Minibinder design against a Chloroflexota STAS domain-containing protein

The target is a STAS domain-containing protein from Chloroflexota.

Target sequence: MSDSESSICLHPNGYIEVIFRGVVRSSRLAELIEEAQRLSEKYSSINVLIDGRNGATSRTARSFSTMMRMGRFPNVTQLIILTTDDPARIDAIRGPGVVTSILTSALGFRPIYTSDEAEARRLAAKK

Starting binder sequence: SFDFEKFEKDGTYEQLMRKLAPFIRKLIKERFGDKLSKEQEEELVKQVLKEVEAYFPFHDFDEND

Folding the sequences together gives this model.
């Protein structure tokens, strides 16, 4: 699946939806993130949902840094990632508050991910 | 929060993680002072790093375009 099938739009339920499809090379990731920033600037507060169930980016410092930048956009309230994680990883996201608190301080935003599509979309649409 | 800008142009994931780990350890020390044993502190660092790995939709693949 090519990078050209990855997409970004303003979802009818009032959040930015980014869909990864196939191999998301660093240059394509940068394009998606810049468009997310542009869209977010039109709102005082908006959530972003990244659907990573059918696509992923490379494990590189550049990709990591680009993703962290999106979570720090001033008008982005929550960055929610929809994954294909197994139940053990879902349990980790709901693990002890200490881990989440430390990670939030390190990242500069609260890390939210789930493999439950309905939950992800509900969180994204939440004002 | 962690300063990721040094890695936007160049750098490996491993180099980033080597810088992120001591930053997380610093945050843990700031929160708990000397209340944690060295073993407890190290385990908490590992747990936070594991959460970083779980959050981002990364995959190991050759990025050659």
């Amino acid at each position: 699946m090519s990078d050209s099938e990855s997409s970004i739009c303003l979802h009818p339920n009032g959040y930015i939806e980014v869909i990864f499809r196939g191999v998301v090379r660093s240059s394509r990731l940068a394009e998606l993130i810049e468009e997310a920033q542009r869209l977010s600037e039109k709102y005082s507060s908006i959530n972003v949902l990244i659907d990573g169930r059918n696509g992923a980016t490379s494990r590189t410092a550049r990709s990591f840094s680009t993703m962290m930048r999106m979570g720090r956009f001033p008008n982005v309230t929550q960055l929610i990632i929809l994954t294909t994680d197994d139940p053990a990883r879902i349990d980790a996201i709901r693990g002890p508050g200490v881990v989440t608190s430390i990670l939030t301080s390190a990242l500069g935003f609260r890390p939210i991910y789930t493999s439950d599509e309905a939950e992800a979309r509900r969180l994204a649409a939440k004002k | 929060s962690f300063d990721f800008e040094k890695f936007e142009k160049d750098g490996t994931y491993e180099q980033l993680m080597r810088k992120l780990a001591p930053f997380i350890r610093k945050l843990i020390k700031e929160r708990f002072g000397d209340k944690l044993s060295k073993e407890q502190e190290e385990e908490l660092v590992k747990q936070v790093l594991k959460e970083v790995e779980a959050y981002f939709p990364f995959h190991d693949f050759d990025e050659n375009d």

All structures and binding changes here are computed predictions, not experimental observations.

The first variant carries the binder mutations F7W, Q47K and F58Y, and scores far below the starting design. Originally, loop residue F7 touches target A61, Q47 grazes V99, and F58 lies against T57, R59 and F64. Larger rings may crowd these loops, but the model cannot place the variant reliably. The start remains the working design.

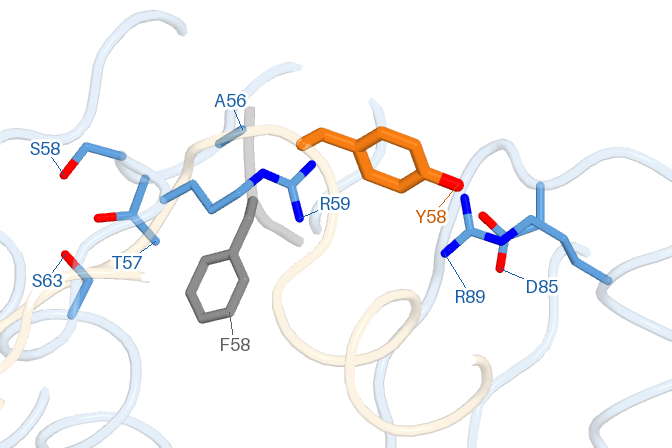
F58Y overlaid on the earlier pose near target T57, S58 and R59, with the old side chain gray, the new one orange and target residues blue. These views use one predicted model apiece and draw its polar contacts as dashes; the text follows the consensus of the predictions, so the two can differ.

F32G, V48I, F58L and E63F are together predicted to be very damaging. Again no dependable pose emerges. Glycine removes the ring that meets target V98, and phenylalanine cannot make E63's side-chain hydrogen bonds to target S26 and S58, so either loss could contribute.

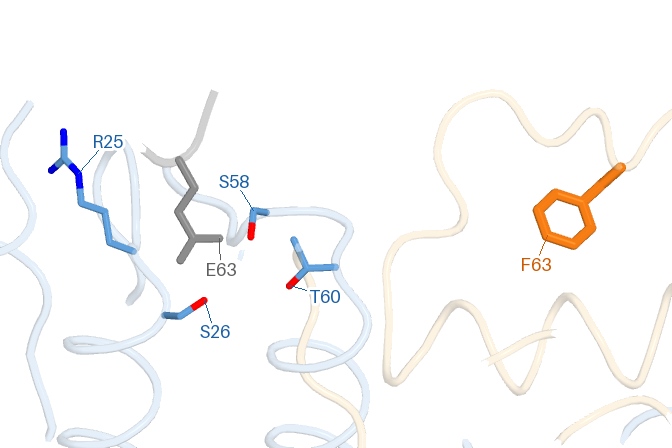
E63F overlaid on the earlier pose, with target R25, S26 and S58.

With F7Q, L20N, V48A and F56H, the predicted effect is strongly negative, and the pose is uncertain. In the working design, V48 sits against target V99, I102 and L103, and F56 against M67 and M68. Smaller or more polar residues probably suit these greasy surfaces poorly.

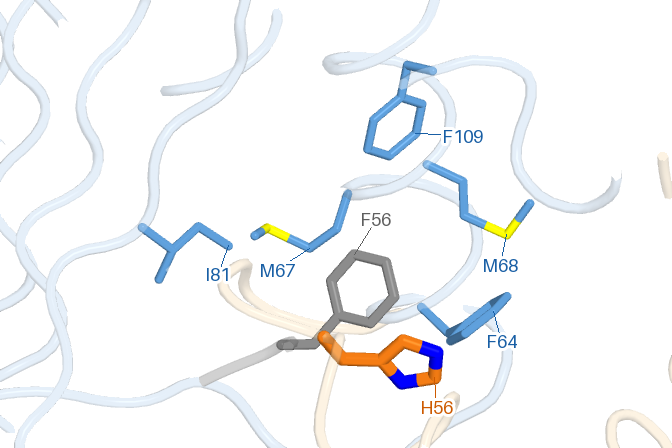
F56H overlaid on the earlier pose, with target F64, M67 and M68.

The V48M and P57D variant is much less likely to bind, by the model, and has no trustworthy placement. Binder P57 rests on target F20 and G52 and forms a backbone hydrogen bond with T57. Aspartate would put a charge there and loosen the loop, though methionine could also fit badly at 48.

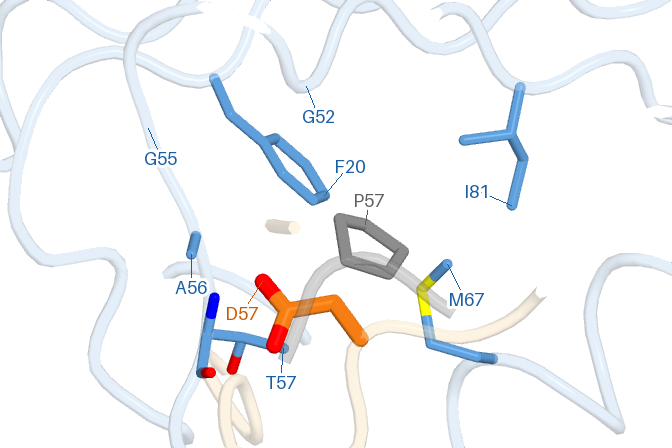
P57D overlaid on the earlier pose, with target F20, G52 and T57.

Combining E8A, Y13F, E51Q and V52L is predicted to be advantageous, and this becomes the working design. In the binder's second helix, E51 only lay against target A92 and L103, whereas Q51 hydrogen-bonds to T100 and the backbone of A92, I93 and T100. Unlike glutamate, its amide can donate to backbone carbonyls. L52 keeps valine's contacts with target F64 and L103 and also reaches M68 and L107. F13 retains tyrosine's partners, and position 8 stays peripheral. The gain belongs to the set as a whole.

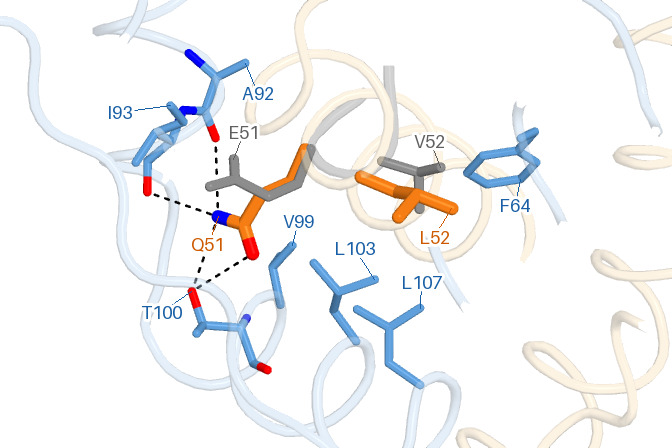
E51Q and V52L, with target F64, A92, I93, T100, L103 and L107.

K9N, F58V and D62A are predicted to strengthen binding and are carried forward. N9 hydrogen-bonds to target R62, which lysine only brushed, plausibly because the like charge is gone. V58 keeps target F64 but trades T57 and M67 for R59, while binder F56 gains contact with F64. Neither residue at 62 touches the target steadily.

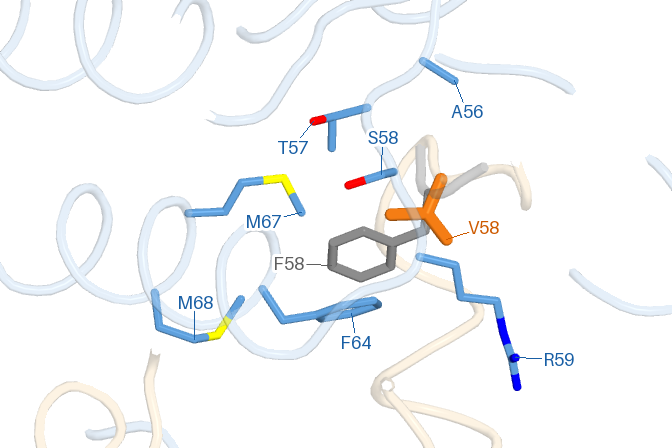
F58V, with target T57, R59, F64 and M67.

Adding S1M and L20M scores above the working design, and both are kept. At the binder's N-terminus, serine's hydrogen bond to target R72 gives way to methionine lying along R72, L107 and G108, which may bury more nonpolar surface. Position 20 has no stable target contact before or after, so contacts do not explain its role.

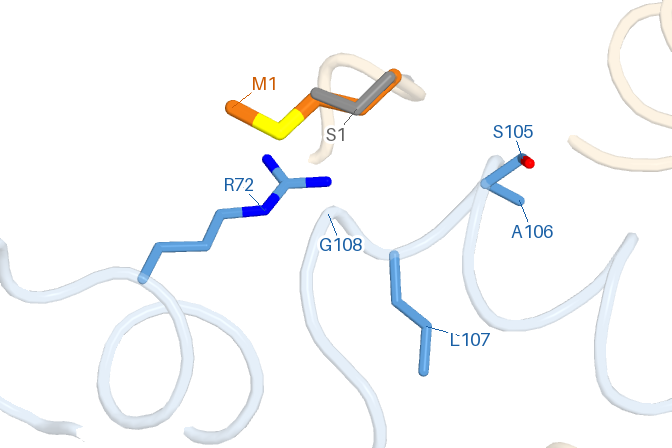
S1M, with target R72, L107 and G108.

G11V with Y55E is predicted to weaken binding sharply. Valine loses the backbone hydrogen bond between binder G11 and target A61, perhaps because this loop needs glycine's flexibility. At the end of the second helix, Y55 contacts target I93, L103, P111 and Y113. Glutamate gives up L103 and P111, and gains a salt bridge to R110 and hydrogen bonds to Y113, which do not rescue the pair.

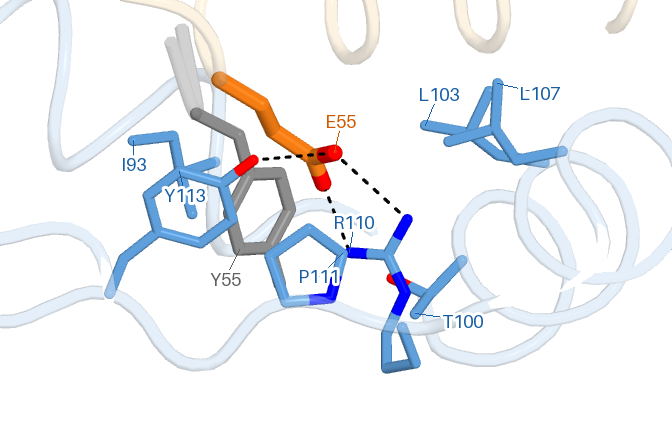
Y55E, with target I93, L103, R110, P111 and Y113.

The predicted effect of F2D and Q47V is strongly negative. The backbone of binder F2 hydrogen-bonds to target R72 and A106. D2 makes no lasting contact, and neighbouring M1 comes away too. Since V47 still touches target V99, release of the N-terminus is the likelier cause.

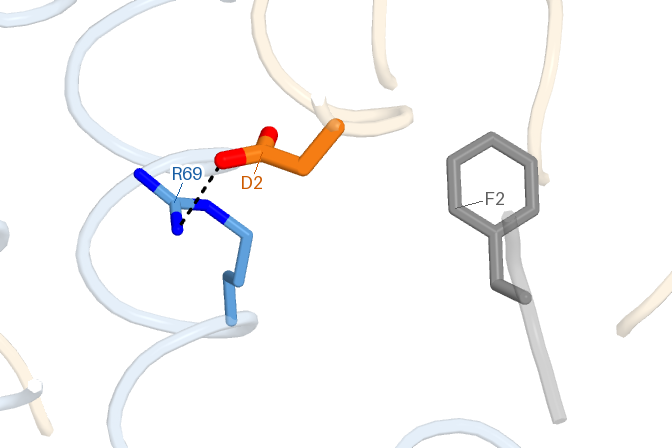
F2D near target R69, with the old binder overlaid on the new pose.

Y55K and A62D are predicted to be tolerated, with no clear change, so the working design stays. K55 keeps target I93, P111 and Y113 and hydrogen-bonds to the P111 backbone, its long aliphatic stem perhaps standing in for the ring. D62, where alanine hardly reached the target, touches V23 and forms a salt bridge with R25. Binder Q51 loses some backbone hydrogen bonds, so gains and losses may cancel.

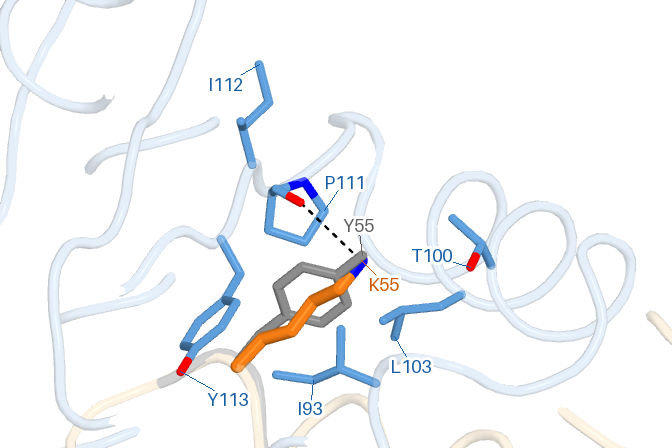
Y55K, with target I93, L103, P111 and Y113.

The F13E, F32L and L44I variant scores below the working design. E13 keeps phenylalanine's partners, target R59 and F64, and forms a salt bridge with R59, but binder E14 loses its own. L32 no longer holds target V98, and I44 only skims I102. Thinner hydrophobic coverage of that target helix may explain the decline.

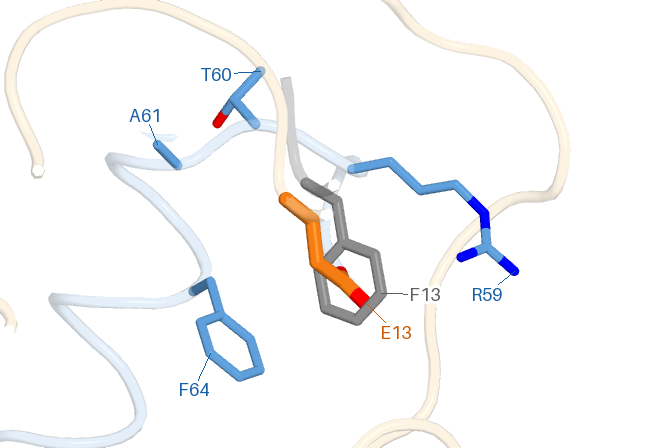
F13E, with target R59 and F64.

F4Q and Q51V are predicted to be severely damaging. Binder F4 spans target F64, S65, M68, R72 and L107, and glutamine loses F64 and L107 while hydrogen-bonding to R72. V51 still touches target I93, V99 and L103 but cannot make glutamine's hydrogen bonds. Both sites appear to lose useful chemistry.

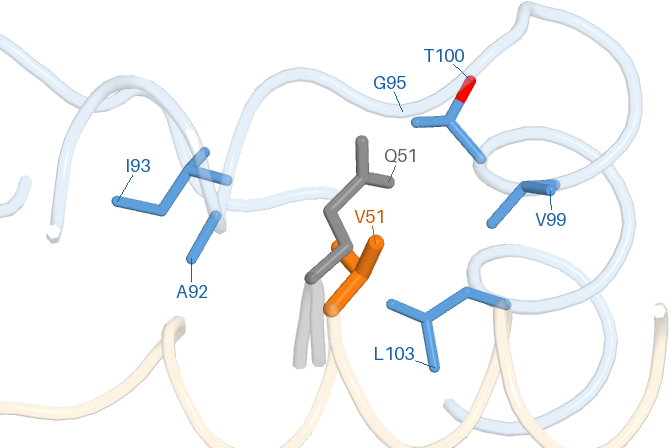
Q51V, with target A92, I93, V99, T100 and L103.

By the model, F2A, A54S, F56L and A62T make binding far less likely. In the working design, F56 nestles among target F64, M67, M68, I81, L107, F109 and P111. Leucine leaves this pocket and contacts R59 and R89 instead. A2 loses the backbone bonds of F2, S54 keeps alanine's bond to target R89, and T62 makes no steady contact. The vacated pocket and loosened N-terminus are plausible causes.

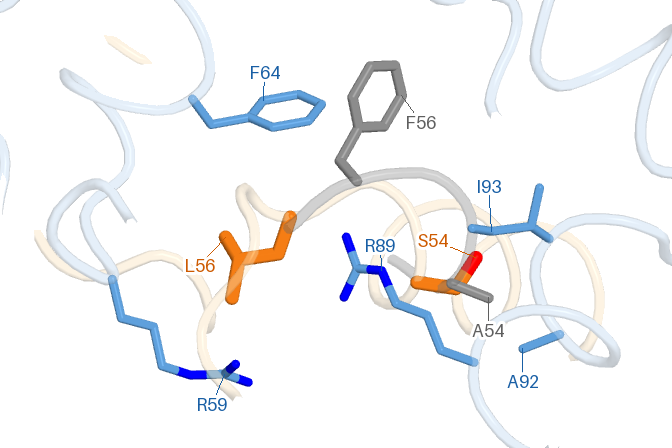
F56L and A54S near target R59, F64, R89 and I93, with the old binder overlaid on the new pose.

Q47M, Q51E and E53D are predicted to weaken binding. M47 adds target P96 to its V99 contact, and D53 preserves the salt bridge to R59. E51 still hydrogen-bonds to target T100 but loses the bonds to the backbone of A92, I93 and T100. This fits a preference for an amide at 51, although binder F56 also slips from target F109 and P111.

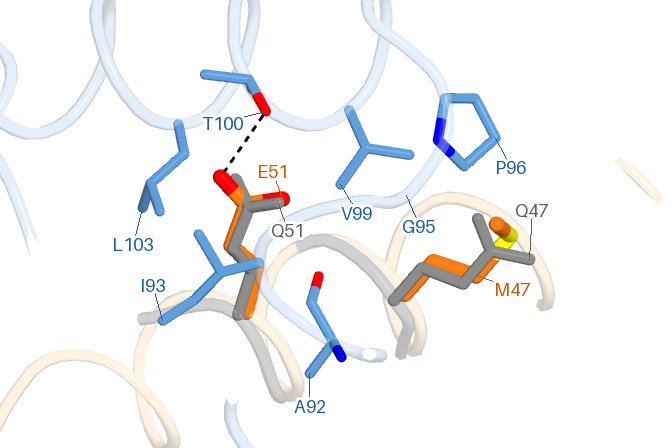
Q51E and Q47M, with target A92, I93, P96, V99 and T100.

V48F with Q51G scores far below the working design. The larger F48 reaches only valine's partners, target V99, I102 and L103. G51 loses glutamine's hydrogen bonds and nearly all its packing, and may also destabilize the binder's helix.

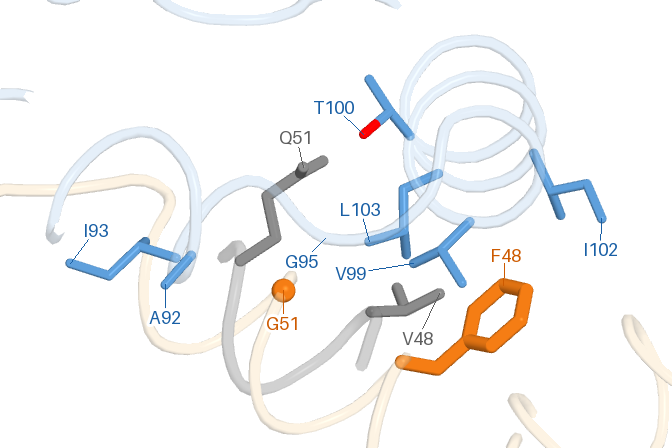
Q51G and V48F, with target V99, T100, I102 and L103.

For L52A, H59F and A62Y, the predicted effect is large and negative. A52 retains target L103 but falls short of F64 and L107, probably leaving a gap. Binder F59 touches target T57 but loses histidine's V23 contact and the backbone hydrogen bonds to T57 and R59. Y62 finds no steady partner.

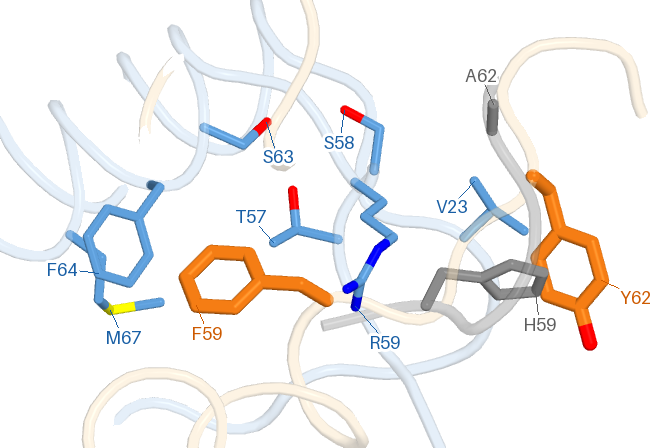
H59F and A62Y, with target V23, T57 and R59.

I24T and F56M are predicted to be damaging. Position 24, in the binder's first helix, only grazes target I102 either way. M56 keeps target F64 and gains a backbone hydrogen bond to R89 but loses the rest of phenylalanine's pocket, suggesting that a flexible chain fills it less well than a flat ring.

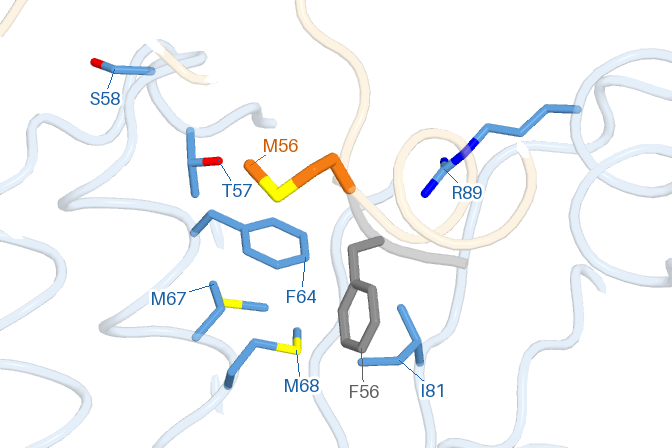
F56M, with target F64, M67, M68, I81 and R89.

The best design overall carries S1M, E8A, K9N, Y13F, L20M, E51Q, V52L, F58V and D62A. It scores far above the start, and its interface is modelled with confidence.

Final binder sequence: MFDFEKFANDGTFEQLMRKMAPFIRKLIKERFGDKLSKEQEEELVKQVLKQLEAYFPVHDFAEND

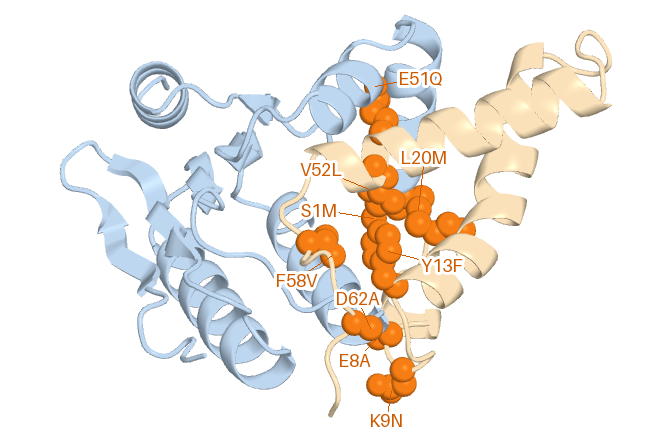
The final complex, with the target pale blue, the binder pale orange and side chains that differ from the start as orange spheres.

The predictions favor hydrophobic coverage of the target's F64–M68 and V98–L107 surfaces, though every variant combines mutations and single-position preferences are inferences. The core of the interface is binder F56 in its pocket, with F4 and L52 against target F64 and L107, and compact V48 against V99, I102 and L103. F32 and L44 extend this coverage. Position 51 appears to want glutamine to bond with the target backbone.

At the edges, the model favors M1 and F2 near target R72, a neutral polar N9, glycine at 11, and P57, V58 and H59 along target T57–R59. Position 55 accepts tyrosine or, alongside D62, lysine. The predictions argue against shrinking core side chains, replacing F2 or F56, and trading nonpolar contact for a new salt bridge.